# Mutating a helical minibinder against a DUF2845 protein

An arginine stands out from a strand of the target, offering a charged tip for acids to pair with and a long aliphatic stem to pack against. The target is a DUF2845 domain-containing protein from Gammaproteobacteria, and the design facing it is an 86-residue helical minibinder. Every structure here, and the effect of every mutation, is computed rather than measured.

Target: MQRIALSLTLLALATSAQASTLRCEKGIASTGDRTTEVASKCGEPIARDMLGYTLDAHGNNEFLVEERVYGPRNGMNYYLRFEGGRLKSVESKRGS

Starting binder: PSPIDILNMLLDPLEPLYLSSKQKVTKARNEGKKKLAKKNKKLFDKISSLAKSIFKTIGSLKKGAGTKKAEKLIIKVTKSIIKILN

Predicted starting complex, target first:
Amino acid sequence: MQRIALSLTLLALATSAQASTLRCEKGIASTGDRTTEVASKCGEPIARDMLGYTLDAHGNNEFLVEERVYGPRNGMNYYLRFEGGRLKSVESKRGS
Amino acid sequence: PSPIDILNMLLDPLEPLYLSSKQKVTKARNEGKKKLAKKNKKLFDKISSLAKSIFKTIGSLKKGAGTKKAEKLIIKVTKSIIKILN
């Protein structure tokens, strides 16, 4: 029981990393930055995916959700979520 | 270590300061605290300026610029970080 619980905890800590910033060649991208600010700091992404919309209280589309991928950097890819054209989160994942 | 290496190392403590100062400006503005927002904006602008100088100077060093400006900047940024953390 204790070894299984410890192993699951360690695995959960190792499965992903989330941050509110990304250090780039020309600046620090951070939450709240517009897509153009991120591009000026970090360059062009290696991939872009439109993921849909957030919903308002009435169930109507509110904010466009876009994912932009940066990397590889030291074996890591960075998945930047934009809502309404503003950076909301950065997730790093080991690439290949 | 090279001046580029040292400047990159200085980004390690500067990056969380950049984020926290930016968040404090947003929070103070959202709460309608104009004097606090103005004070927090001054700090954020200072941190932002230090970061901008680091990235510009690293770029110049990669293009073959001499190290004298970088050495002065390292001292300035180090002193500024110590003052902000105290």

That arginine is R23. In the starting model, binder helix 1 surrounds it: D12 and E15 form salt bridges, the backbones of N8 and L11 make hydrogen bonds, and L11 also packs alongside. Binder E15 additionally hydrogen-bonds to target T21 and lies against T21 and I28.

Farther along the helix, binder Y18 rests on target I28, binder L19 covers target S20 and T21, and binder K22 reaches target S30, T31 and D33. From helix 2, binder F55 lies across target R23 and the stretch from E25 to I28. This design is our first baseline, the best so far, from which a candidate is built and against which it is judged.

## L11→Y + Y18→L + F55→L

With L11→Y + Y18→L + F55→L in place, the binder is predicted to fall far short of the baseline. The candidate has no reliable pose, so we can reason only from the old contacts. It puts a bulkier residue beside target R23 and removes both aromatic rings from target I28. Crowding or lost packing could be responsible, and we cannot separate them here.

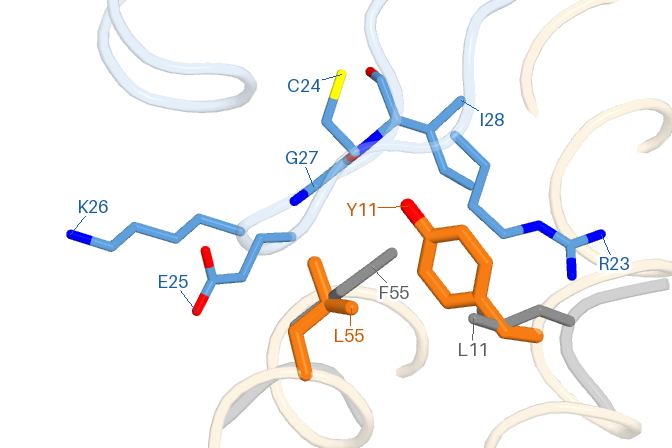
F55→L and L11→Y overlaid on the baseline pose near target R23 through I28, with old side chains gray, new ones orange and target residues blue. In every panel, a dashed line is a polar contact in that particular model; the text counts only contacts that most of the models share.

## N8→W + A51→L

The N8→W + A51→L candidate is modelled as neither stronger nor weaker than the baseline. Binder W8 packs against target R23 where N8 made a backbone hydrogen bond, and binder L51 settles on target I28, which alanine only grazed. Meanwhile binder F55 loses its contact with R23. The gains and losses may simply cancel, and neither mutation is kept.

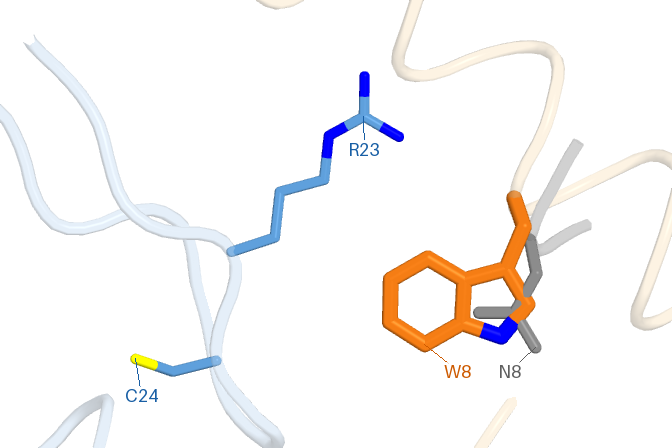
N8→W beside target R23 and C24.

## R29→E

The predicted binding outcome for R29→E, set against the baseline, is a large loss. Binder R29, on helix 1, has no lasting contact with the target, yet the candidate cannot be placed with confidence. The contacts do not explain this. Reversing the charge might disturb the binder's fold or its overall electrostatics, but that is conjecture.

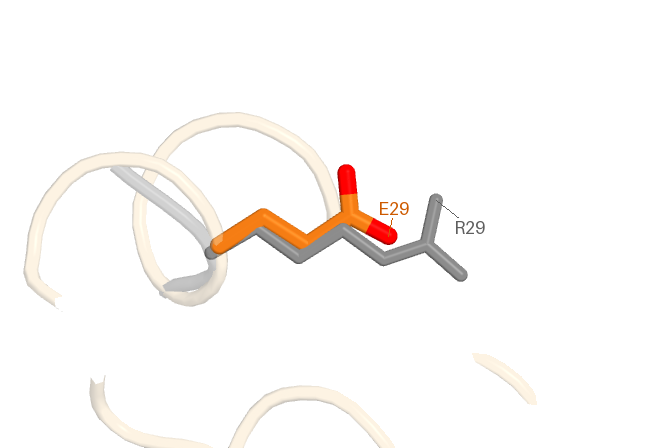
R29→E on the binder, with no target residue near enough to draw.

## Q23→E + A51→V + K56→S

Under Q23→E + A51→V + K56→S, predicted affinity goes up, and this candidate becomes the baseline. On helix 2, binder V51 now packs against target I28, while position 56 still has no regular partner. On helix 1, binder E23 just brushes target T31. Binder F55 again lets go of target R23.

A small branched hydrocarbon suits an isoleucine neighbour, so valine is the tempting explanation. The three mutations arrive together, though, and none can claim the gain alone.

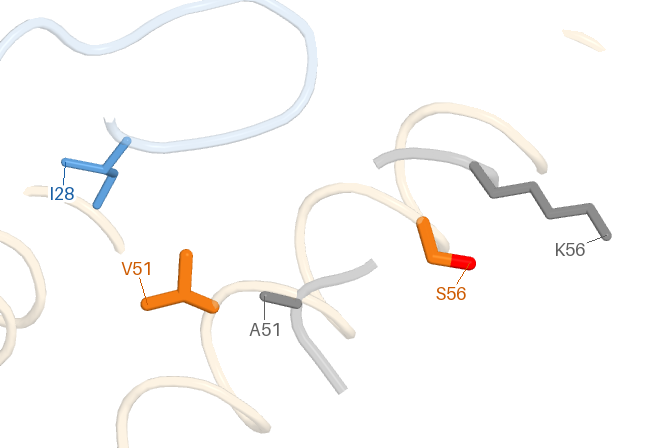
A51→V and K56→S, shown with target I28.

## E23→A + F55→Y

Think of E23→A + F55→Y as a severe downgrade to predicted binding, leaving no trustworthy pose. Binder E23 has only a glancing contact with target T31 to lose, whereas binder F55 lies along target E25, K26, G27 and I28. Tyrosine adds a hydroxyl that needs both room and a polar partner, and this surface may not provide them. The lost glutamate could also contribute.

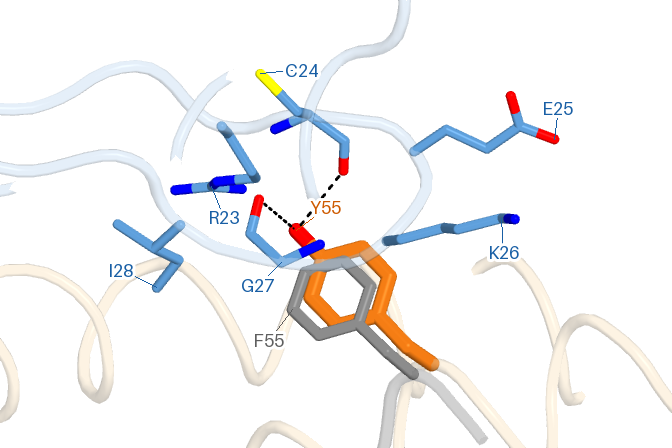
F55→Y beside the target segment from R23 to I28.

## L11→K + K22→R

L11→K + K22→R is worth a look because it sharply impairs modelled binding. No dependable complex emerges. Lysine at binder position 11 puts a positive charge where leucine lay against target R23, which is plausibly repulsive. Arginine at binder position 22 keeps the charge but reshapes the group that meets target S30, T31 and D33, so both mutations are suspect.

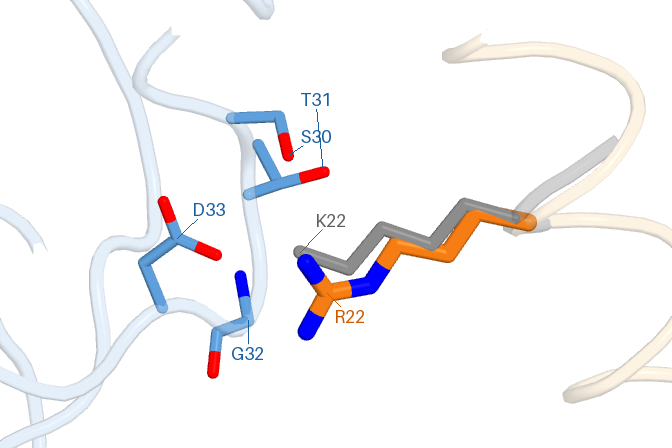
K22→R superimposed on the baseline pose, with target S30, T31, G32 and D33.

## K34→V + K76→F

With K34→V + K76→F in place, the binder is expected to outbind the baseline, and both mutations carry forward. Neither binder position 34, on helix 2, nor 76, on helix 3, holds a contact with the target before or after, so the interface offers no explanation. Exchanging two lysines for hydrophobic residues may act indirectly, through helix packing or reduced positive charge.

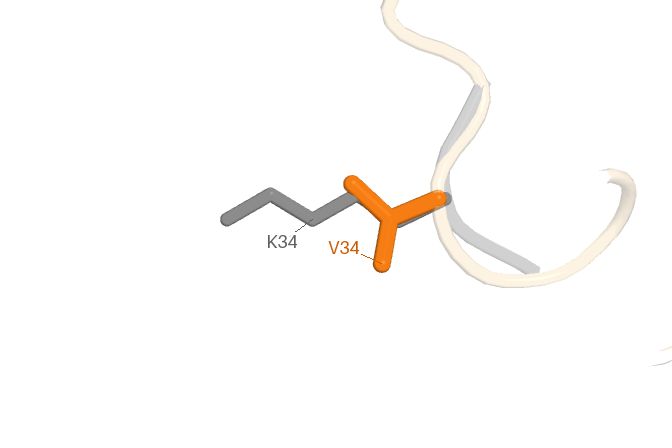
K34→V on the binder, with no target residue within drawing range.

## E15→Q

The E15→Q candidate, built on that new baseline, is predicted to be a far weaker binder and has no settled pose. Binder E15 sits centrally, hydrogen-bonding to target T21, packing against T21 and I28, and pairing with R23. Glutamine is almost the same size and can still form hydrogen bonds, but it is neutral. Because this mutation stands alone, it points strongly to the charge, and presumably the salt bridge, as what matters.

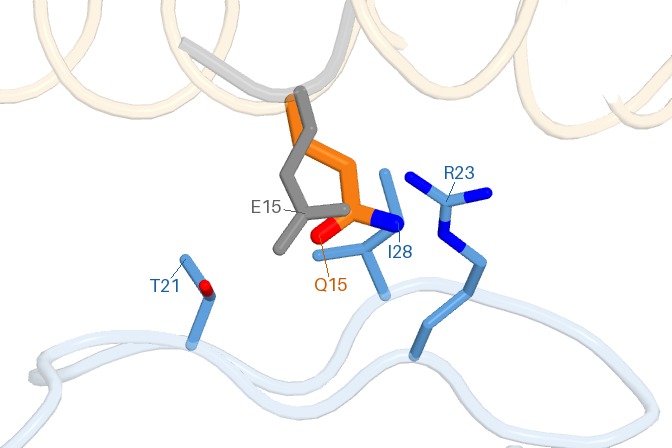
E15→Q overlaid on the baseline pose among target T21, R23 and I28.

## L11→A + D12→Q

For L11→A + D12→Q, the computed result is a heavy loss of binding, with the binder's placement left uncertain. Both mutations affect partners of target R23. Alanine has little of the reach that lets binder L11 pack there, and glutamine cannot reproduce the salt bridge of binder D12. Either loss, or both together, could loosen the hold on the arginine.

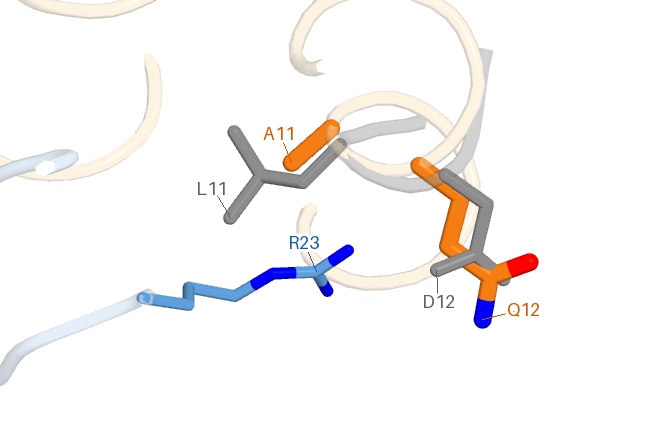
D12→Q and L11→A set on the baseline pose around target R23.

## K22→R + F55→N

Under K22→R + F55→N, expected affinity drops steeply, and no convincing pose remains. Asparagine at binder position 55 is small and polar, a poor substitute for a ring spanning target E25 to I28. That seems a likely cost, but the polar contacts of binder K22 may be disturbed at the same time.

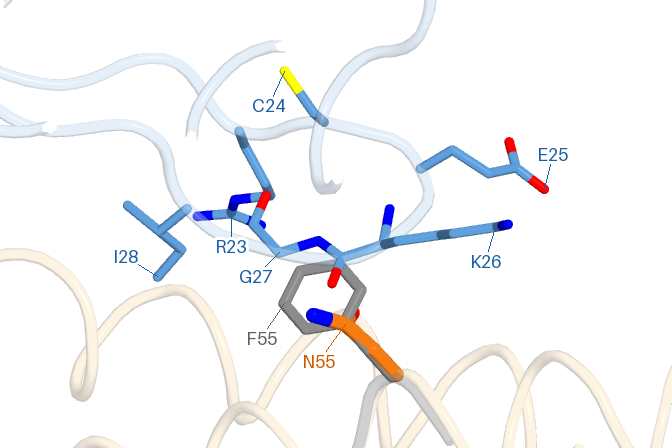
F55→N superimposed on the baseline pose, facing target R23 through I28.

## E15→F + L19→E + V51→L

Read E15→F + L19→E + V51→L as a major downgrade to modelled binding, with no reliable new contacts to inspect. Phenylalanine removes the binder's central acid from target R23, glutamate brings charge to the spot beside target S20 and T21, and leucine adds bulk against target I28. Given E15→Q, losing the acid may be sufficient, so we learn little about the other two mutations.

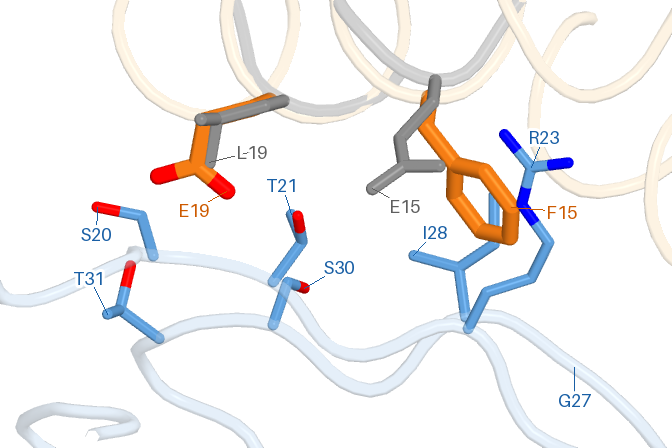
E15→F and L19→E on the baseline pose, with target residues including S20, T21, R23 and I28.

## E15→A + F55→M

E15→A + F55→M deserves attention because it is predicted to damage binding badly. The complex is too uncertain to interpret. Alanine at binder position 15 can offer neither the salt bridge to target R23 nor the side-chain hydrogen bond to T21. Methionine keeps binder position 55 hydrophobic but gives up the flat ring, a cost we cannot judge with the glutamate also gone.

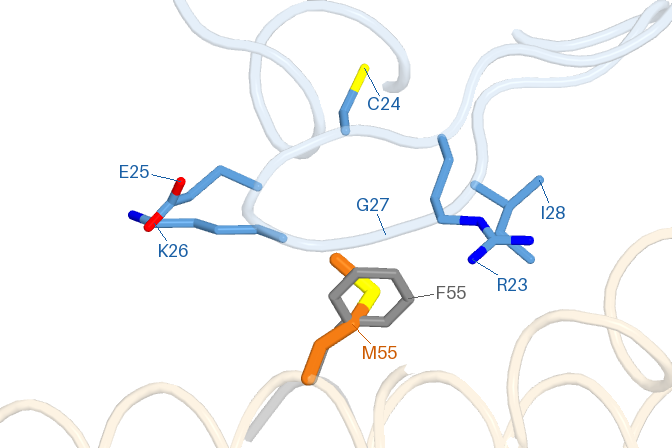
F55→M overlaid on the baseline pose beside target R23 through I28.

## L11→Y + Y18→L

With L11→Y + Y18→L in place, predicted binding falls far below the baseline, and the pose becomes unreliable. Binder F55 is intact this time, so the pair is harmful without any change there. Tyrosine may fit poorly where binder L11 meets target R23, and leucine may cover target I28 less well than the ring of binder Y18.

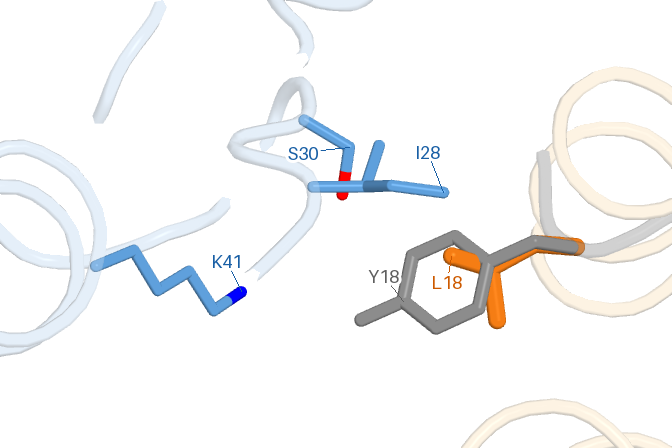
Y18→L set on the baseline pose, with target I28, S30 and K41.

## L11→Y + E15→G + K62→R

The L11→Y + E15→G + K62→R candidate is computed to bind much more weakly than the baseline, without a well-defined pose. Two partners of target R23 change at once, and glycine also tends to destabilize a helix. In the baseline, binder K62 on helix 2 forms a salt bridge with target E25. Arginine could in principle preserve it, but its effect is hidden among the others.

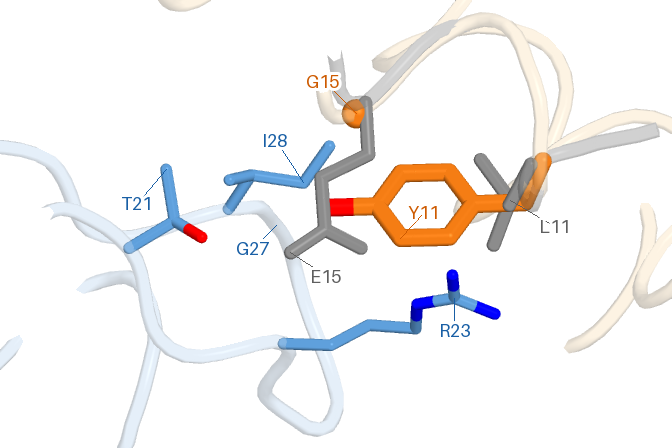
L11→Y and E15→G superimposed on the baseline pose near target T21, R23, G27 and I28.

## L19→A

The predicted binding outcome for L19→A is a gain, and the mutation joins the baseline. Binder L19 packed against target S20 and T21, which alanine only skims. Its neighbour, binder Y18, now picks up packing against target S30. My inference is that the smaller side chain lets helix 1 seat a little better, so giving up one contact improves the overall fit.

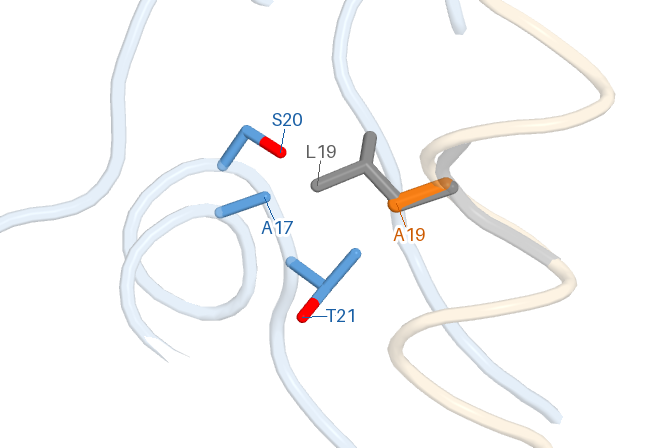
L19→A, with the previous binder overlaid on the new pose beside target A17, S20 and T21.

## K22→R

Under K22→R alone, modelled affinity goes down, so lysine stays. Binder R22 keeps the hydrogen bonds to target S30 and the T31 backbone, retains the salt bridge to D33, and even adds packing against G32. Those contacts do not account for the loss, although the compact lysine tip may suit this loop better than a broad guanidinium. The penalty is milder than in the earlier pairs, suggesting that L11→K and F55→N did harm of their own, albeit on different baselines.

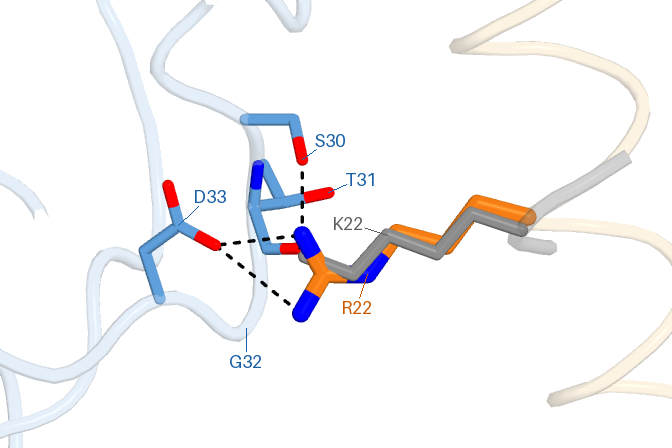
K22→R beside target S30, T31, G32 and D33.

## L11→Y

Think of L11→Y alone as a large downgrade to predicted binding, with no credible pose. Binder L11 packs against target R23, and a rigid, hydroxyl-bearing ring may crowd the arginine or displace it from its acidic partners. Candidates carrying lysine or alanine here also fare badly. That is consistent with a need for a medium-sized nonpolar side chain, though neither is tested alone.

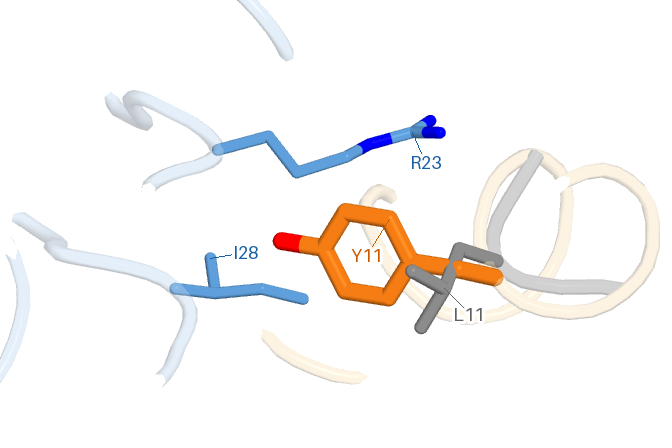
L11→Y overlaid on the baseline pose next to target R23 and I28.

## The final design: L19→A + Q23→E + K34→V + A51→V + K56→S + K76→F

The best design carries these six mutations. It is predicted to bind far better than the starting binder, and its interface is modelled with confidence.

Final binder: PSPIDILNMLLDPLEPLYASSKEKVTKARNEGKVKLAKKNKKLFDKISSLVKSIFSTIGSLKKGAGTKKAEKLIIFVTKSIIKILN

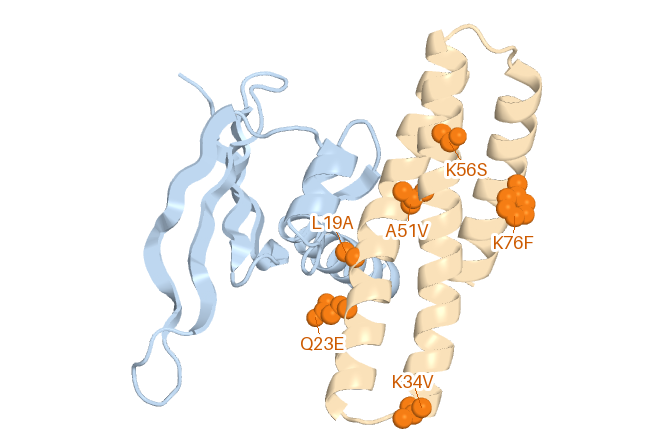
The whole final complex, with the target pale blue, the binder pale orange and side chains that differ from the start as orange spheres.

## What this target wants

The predictions favor a binder that meets target R23 with both charge and nonpolar packing. Glutamate at binder position 15 and leucine at 11 have the clearest support, since even glutamine for the former, or tyrosine for the latter, brings a large predicted loss. Binder D12 and the backbone of N8 complete that arrangement. At the target's S30 to D33 segment, lysine is favored over arginine at binder position 22.

Around target I28, the favored designs keep aromatic Y18 and F55 and add valine at binder position 51, though none of these positions is tested in isolation. At binder position 19, facing target S20 and T21, alanine is preferred to leucine.

The predictions argue against removing the acids around target R23, or adding bulk merely to make more contacts. They also respond to positions away from the interface, favoring K34→V + K76→F together and strongly disfavoring glutamate in place of binder R29.